Substitutions in a minibinder against a bacterial uracil-DNA glycosylase-like protein

The starting design is an 82-residue helical minibinder that lays its second helix across a loop-rich face of the target, a bacterial uracil-DNA glycosylase-like domain-containing protein. Its first helix meets one edge of the site.

Target sequence: MNRVESFALAAGEAPRVLVLGSMPGVASLTAVQYYAHPRNAFWPIMADFFGFDRDAPYDDRLAALLAKRVALWDVLQSCVRPGSLDSAIERDSMVPNPIDSWMATQPSLQTVLLNGGRAATEFRRYFKAILSNPNIEVVTLPSTSPAYAAMRFEEKRDRWHHALHRALQPS

Starting binder sequence: SALEARRAELQAAYRVLYRKAMRVRARLAELNALRAELGDGNEELMEDIEENKEIQLDIEDIMEEVLDVIYFTELAMAAAAQ

Backbone model:
């Protein structure tokens, strides 16, 4: 059986931002870590923005990120994925995470950042009510995956940093 | 070595995929320029845009798999050198 499961929600106190991918890649599932592929731009981009050590152990990097009120999850909880390709995911097998139920308990959460086009497509499929909520900003960002090579790191970083800046503006 | 030859094959495959991805991006730029002129009401144009977005995502999936295999090949090369 080629059913894969995504990770548990990673959230600290009173998150302001939720970052969603589609489903973890092979390197991440193997390491049991969000965005574990060493060429994935996610951790460099977050480390540059928040000032934590990008070379710290994963648990330290994650704790630093959560302390900045950024939560991590994926749109899908599980799916059947023959091989490793997201395009091979069997559509009838997709089970979304209960993102709407969780967000309803989180009054501080005002922004959802979608990591790439697959996450955006899946989010539109399952969470139309969130997209219609005027109190929640939903932004699709360039994928941090190393496969999204047509955009230079600096441009990806700048787009992610702009969205984070808007989402985390101090009062 | 056999691992070095495998890595080179994968890098060549990645370059082919990259060129295909760039062609799809160029096509999407053309279609979006037409959309700006004609608006969202042209069904054939909107279908073409959606088809090319799906092709783009499919190519990116394959590119990610190739990069993963390159990465694990490089780990194997490093282990063999120790």
């Amino acid at each position: 059986m080629n059913r894969v499961e995504s990770f548990a929600l990673a959230a600290g106190e009173a998150p302001r931002v939720l970052v969603l991918g589609s489903m973890p890649g092979v390197a991440s599932l193997t390491a049991v870590q969000y965005y574990a592929h060493p060429r994935n731009a996610f951790w460099p981009i977050m480390a540059d923005f928040f000032g934590f050590d990008r070379d710290a152990p994963y648990d330290d990097r994650l704790a630093a990120l959560l302390a900045k009120r950024v939560a991590l999850w994926d749109v899908l909880q599980s799916c059947v994925r023959p091989g490793s390709l997201d395009s091979a995911i069997e559509r009838d097998s997709m089970v979304p995470n209960p993102i709407d139920s969780w967000m309803a308990t989180q009054p501080s959460l005002q922004t959802v950042l979608l990591n790439g086009g697959r996450a955006a497509t899946e989010f539109r499929r399952y969470f139309k009510a969130i997209l219609s909520n005027p109190n929640i900003e939903v932004v699709t960002l360039p994928s941090t995956s190393p496969a999204y090579a047509a955009m230079r790191f600096e441009e990806k970083r700048d787009r992610w940093h702009h969205a984070l800046h808007r989402a985390l503006q101090p009062s | 070595s056999a691992l070095e030859a495998r890595r080179a094959e994968l890098q060549a495959a990645y370059r082919v995929l990259y060129r295909k991805a760039m062609r799809v991006r160029a096509r999407l730029a053309e279609l979006n320029a037409l959309r700006a002129e004609l608006g969202d009401g042209n069904e054939e144009l909107m279908e073409d845009i959606e088809e090319n977005k799906e092709i783009q995502l499919d190519i990116e999936d394959i590119m990610e798999e190739v990069l993963d295999v390159i990465y694990f090949t490089e780990l194997a090369m490093a282990a063999a050198a120790q």

Binder Asp61 sits mid-interface, between the target's Leu85–Ser87 loop and Arg118. Binder Tyr18, Met22 and Arg25 gather around target Ala150, while Asp68 and Tyr71 reach target His37 and Pro38. Every structure and binding effect here is a computed estimate, presumably sensible but never measured. Each round alters the best design so far, called the parent.

What happens with Asp61→Lys and Glu64→Leu together? Binder Asp61 hydrogen-bonds to target Ser87 and forms a salt bridge with Arg118, though it lies near the like-charged Asp86. Binder Glu64 hydrogen-bonds to target Ser145. The pair is predicted to be damaging. The variant cannot be placed reliably on the target, so its contacts are unknown, but lost polar bonds at either position could be responsible.

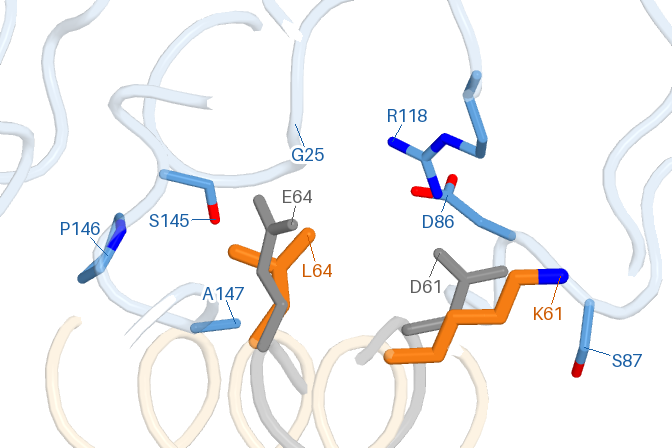
Asp61→Lys and Glu64→Leu, with old side chains gray, new ones orange and target residues, including Asp86, Ser87, Arg118 and Ser145, blue. Each close-up shows one of several predicted models, with close polar atoms joined by dashes; the text follows the consensus of the predictions, so the two can differ.

How about Arg25→Ile with Leu57→Tyr, where the arginine rests on target Ala150 and the leucine on target Gly117 and Arg118? This combination is also predicted to be damaging. No dependable binding arrangement emerges, and neither substitution can be blamed alone.

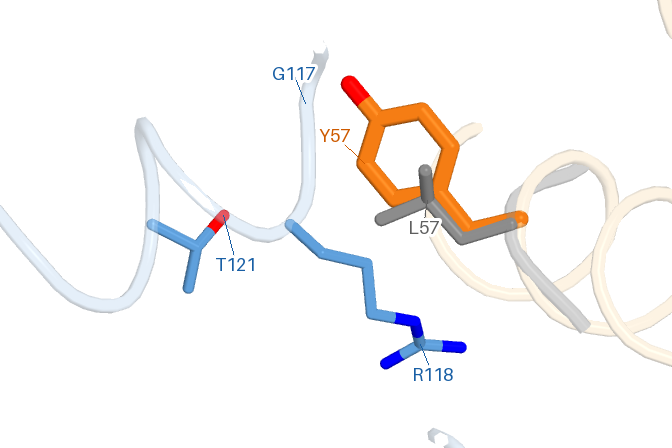
Leu57→Tyr, overlaid on the parent's pose, beside target Gly117, Arg118 and Thr121.

What does Asp61→Leu do alone, removing the charge that lies between target Asp86 and Arg118? It is predicted to be damaging, and the binder's placement becomes uncertain. Losing the bonds to target Ser87 and Arg118 probably outweighs any relief from repulsion.

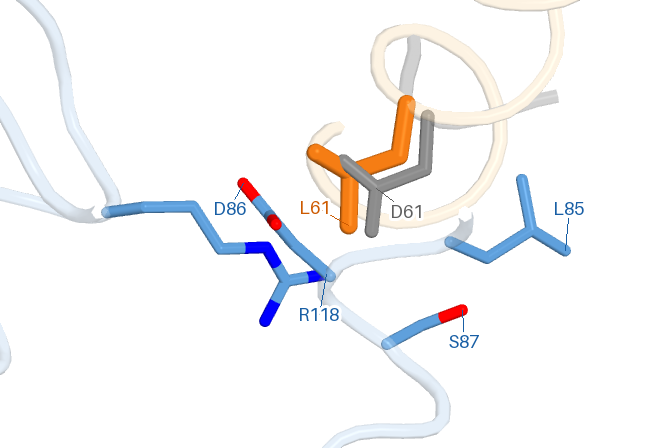
Asp61→Leu, overlaid on the parent's pose, among target Leu85, Asp86, Ser87 and Arg118.

How does the smaller Asp61→Ala fare at that loop, joined by Leu67→Ile where the binder touches target Pro146? The predicted effect is damaging, so the starting design remains the parent. There is no trustworthy structure to inspect. Alanine cannot supply aspartate's side-chain hydrogen bonds, although the branched isoleucine may also cost something.

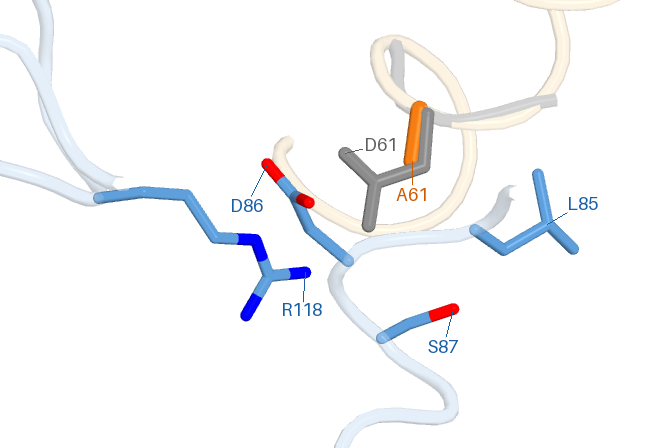
Asp61→Ala, overlaid on the parent's pose, with target Leu85, Asp86, Ser87 and Arg118.

What follows from Arg25→Tyr, at the first helix's contact with target Ala150? This substitution is predicted to be advantageous and is carried forward. The tyrosine lies against target Ala149 and Ala150 and hydrogen-bonds to the Ala149 backbone, suggesting that a flat ring with a polar tip suits these small residues. Elsewhere, binder Glu60 gains contact with target Ala147 and binder Phe72 with target Val26, while binder Asp68 loses its hydrogen bond to target His37.

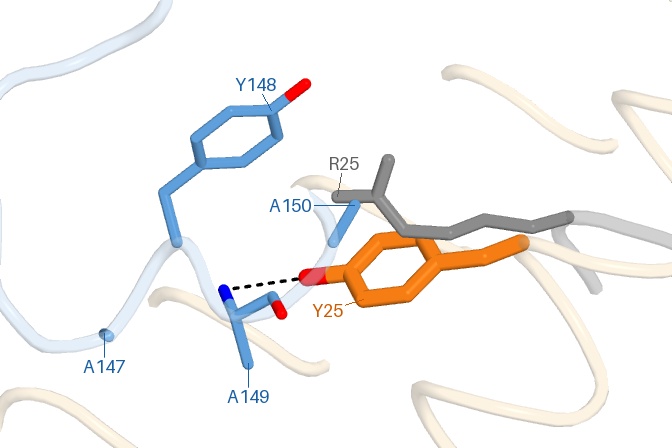
Arg25→Tyr beside target Ala147, Tyr148, Ala149 and Ala150.

What about Glu60→Tyr, given that the glutamate now leans on target Ala147 and Tyr148? Here a ring is predicted to be damaging. The complex is too uncertain to show why, though the added bulk may fit poorly.

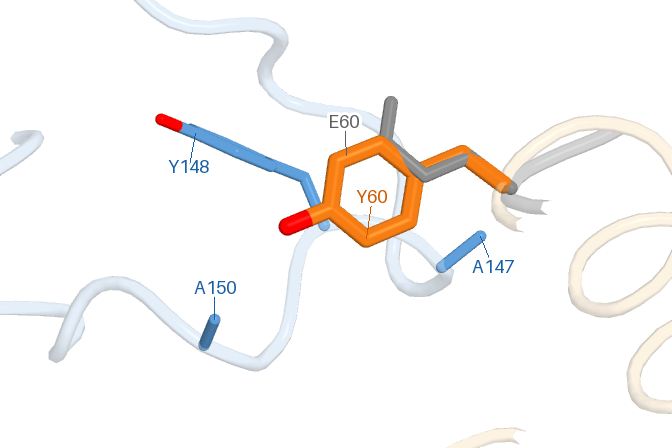
Glu60→Tyr near target Ala147, Tyr148 and Ala150.

How do Gln56→Leu and Asp61→Glu compare with the parent, whose glutamine only grazes target Tyr148 and whose aspartate hydrogen-bonds to the backbone of target Asp86 and Ser87? They are predicted to be severely damaging, leaving no credible placement. Glutamate keeps the charge but adds a carbon, so it may overshoot the loop. The leucine's share cannot be separated out.

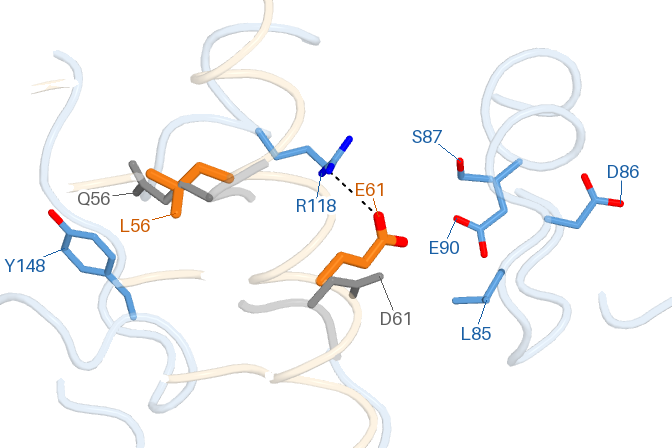
Gln56→Leu and Asp61→Glu with target residues including Asp86, Ser87, Arg118 and Tyr148.

What if two charges are reversed, with Glu60→Lys beside target Ala147 and Tyr148, and Glu65→Arg beside target Leu85? The prediction is strongly damaging, and the new contacts cannot be read. Positive side chains may be unwelcome on a target face that carries several arginines.

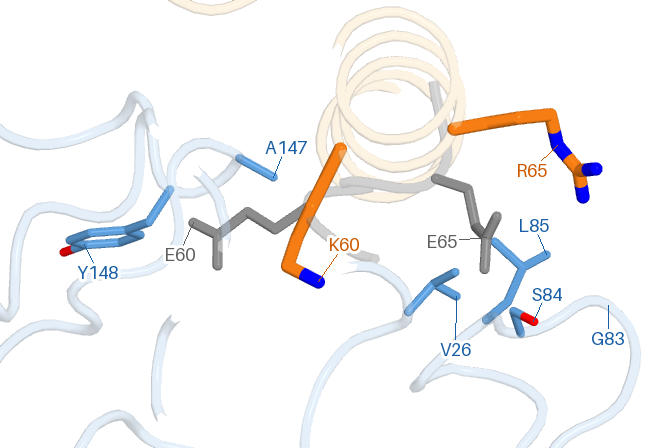
Glu60→Lys and Glu65→Arg with target residues including Val26, Leu85, Ala147 and Tyr148.

And Glu60→Asp, which keeps the charge next to target Ala147 and Tyr148 but shortens the side chain? It is predicted to be damaging, again without a settled binding position. Charge alone seems insufficient, and glutamate's reach or its greater preference for helices may matter.

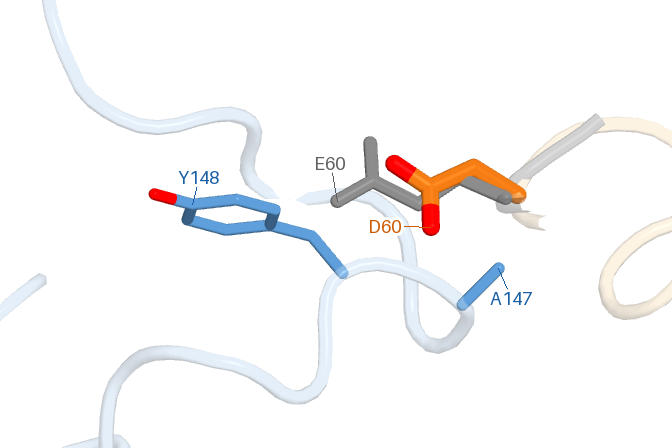
Glu60→Asp next to target Ala147 and Tyr148.

Does Met63→Lys matter, when the parent's methionine only brushes target Ala147? The change is predicted to be damaging. No reliable contacts are available to explain it, but confining a charge against a nonpolar patch could be costly.

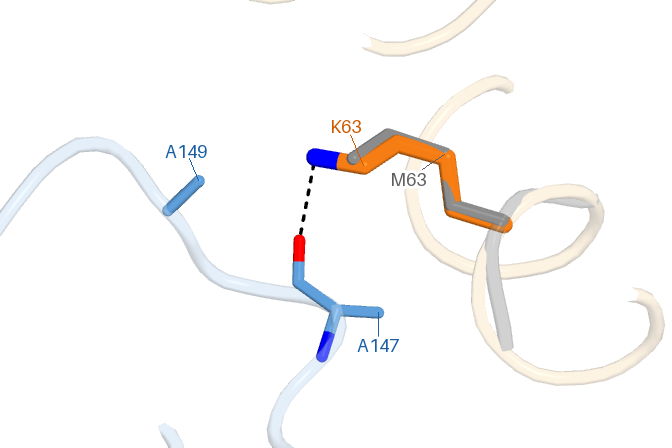
Met63→Lys near target Ala147 and Ala149.

What comes of Ala13→Lys with Asp68→Ser? The alanine has no consistent target contact, and the aspartate only skims target Val26, Ala27 and His37. Together they are predicted to be highly advantageous, and both enter the parent. Binder Lys13 forms a salt bridge with target Asp86, lies along Leu85 and hydrogen-bonds to its backbone. Binder Ser68 nestles against target Val26 and hydrogen-bonds to the Ala27 backbone. The new charge pairing, the closer fit of a small residue, or both may explain the gain, which comes even though binder Tyr25 loses its hold on target Ala149.

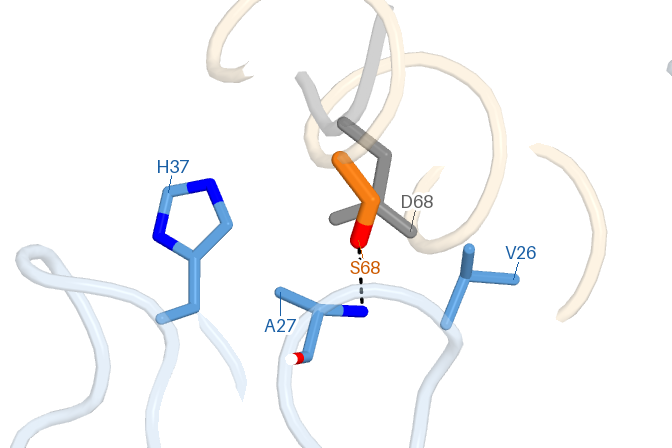
Asp68→Ser with target Val26, Ala27 and His37.

What is the effect of Val69→Tyr, where the valine hardly reaches target Leu85? The larger residue is predicted to be advantageous and is kept. It meets target Val26 and Leu85, probably covering hydrophobic surface that valine is too short to bury. Binder Asp61 loses its salt bridge to target Arg118, so that pairing appears dispensable.

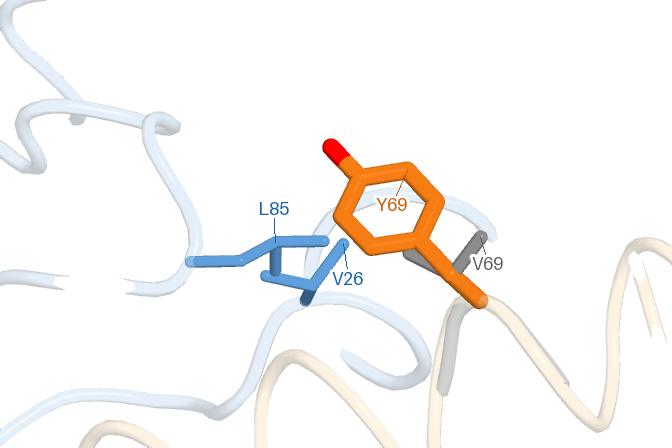
Val69→Tyr with target Val26 and Leu85.

How does Glu64→Leu behave alone, now that the glutamate makes only glancing contact with target Gly25, Ser145 and Ala147? It is predicted to be damaging. The leucine settles on target Pro146, but binder Lys13 lets go of target Leu85, and binder Tyr25 shifts from target Tyr148 to Ala149. The local packing apparently fails to repay that rearrangement or the loss of a polar group.

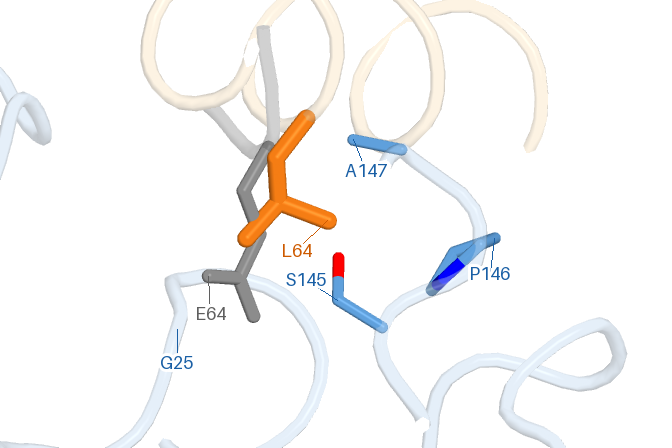
Glu64→Leu among target Gly25, Ser145, Pro146 and Ala147.

What about Glu65→Ser with Leu67→Trp? In the parent, the glutamate touches target Val26 and pairs with Arg81, while the leucine sits on target Pro146 and Ala147 and hydrogen-bonds through its backbone to His37. The predicted result is damaging. The serine scarcely reaches the target, and the tryptophan spreads over target His37, Arg39 and Pro146 without that hydrogen bond. Thinner contact at position 65 or excess bulk at 67 could be the cause.

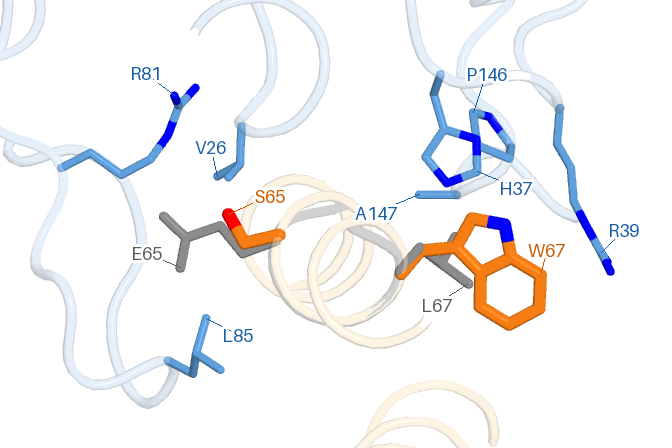
Glu65→Ser and Leu67→Trp with target residues including Val26, His37, Arg39, Arg81 and Pro146.

What happens when Leu57→Tyr accompanies Glu65→Thr? The leucine lies against target Gly117 and Arg118, with a backbone hydrogen bond to the latter, and the glutamate still engages target Val26 and Arg81. This pair is predicted to be advantageous and is retained. The tyrosine keeps the packing and hydrogen-bonds to the target's Gly117 backbone, while the threonine holds target Val26 but gives up the salt bridge. Binder Glu54 also gains contact with target Arg91. Neither substitution earns sole credit, and Tyr57's earlier showing may reflect its Ile25 partner or the different parent.

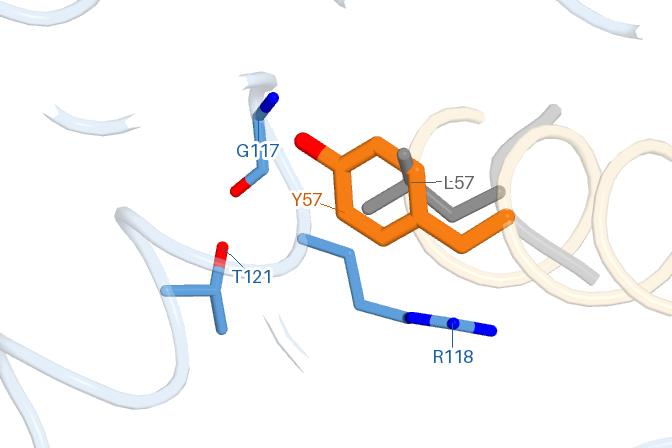
Leu57→Tyr beside target Gly117, Arg118 and Thr121.

The best design overall combines Ala13→Lys, Arg25→Tyr, Leu57→Tyr, Glu65→Thr, Asp68→Ser and Val69→Tyr, a set predicted to be highly advantageous relative to the start, with a confidently modelled interface.

Final binder sequence: SALEARRAELQAKYRVLYRKAMRVYARLAELNALRAELGDGNEELMEDIEENKEIQYDIEDIMETVLSYIYFTELAMAAAAQ

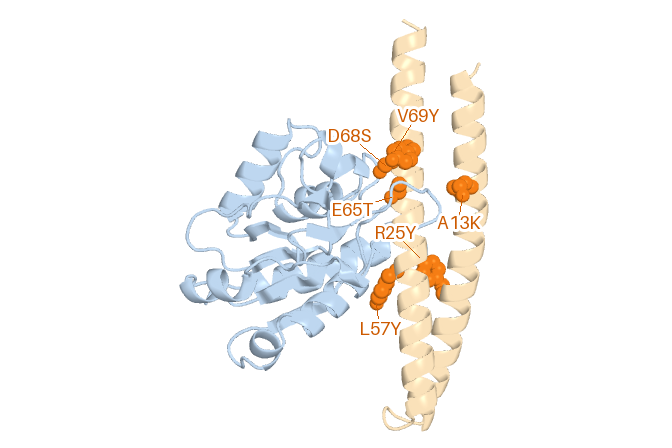
The final complex, with the target pale blue, the binder pale orange and side chains that differ from the start as orange spheres.

The predictions favor a binder with a short acid at position 61, where every variant replacing aspartate fares worse. In the final model, Asp61 pairs with target Arg81 and hydrogen-bonds to the Ile89 backbone. Around it, binder Asp58 complements target Arg91, and binder Lys13 complements target Asp86.

They also favor tyrosine at binder position 25, against target Tyr148 and Ala150, and at 69, against target Leu85. Tyr57 near target Gly117, and the small hydroxyl-bearing Thr65 and Ser68 near target Val26, are supported only as parts of pairs, as is Lys13. Binder Met63 and Leu67 supply nonpolar contact along target Pro146 and Ala147, while the rings of Tyr71 and Phe72 cover target Pro38 and Val26.

The predictions argue for keeping glutamate at binder positions 60 and 64 and avoiding lysine at 63. Less certainly, since these substitutions come in pairs, they also disfavor arginine or serine at 65 and tryptophan at 67.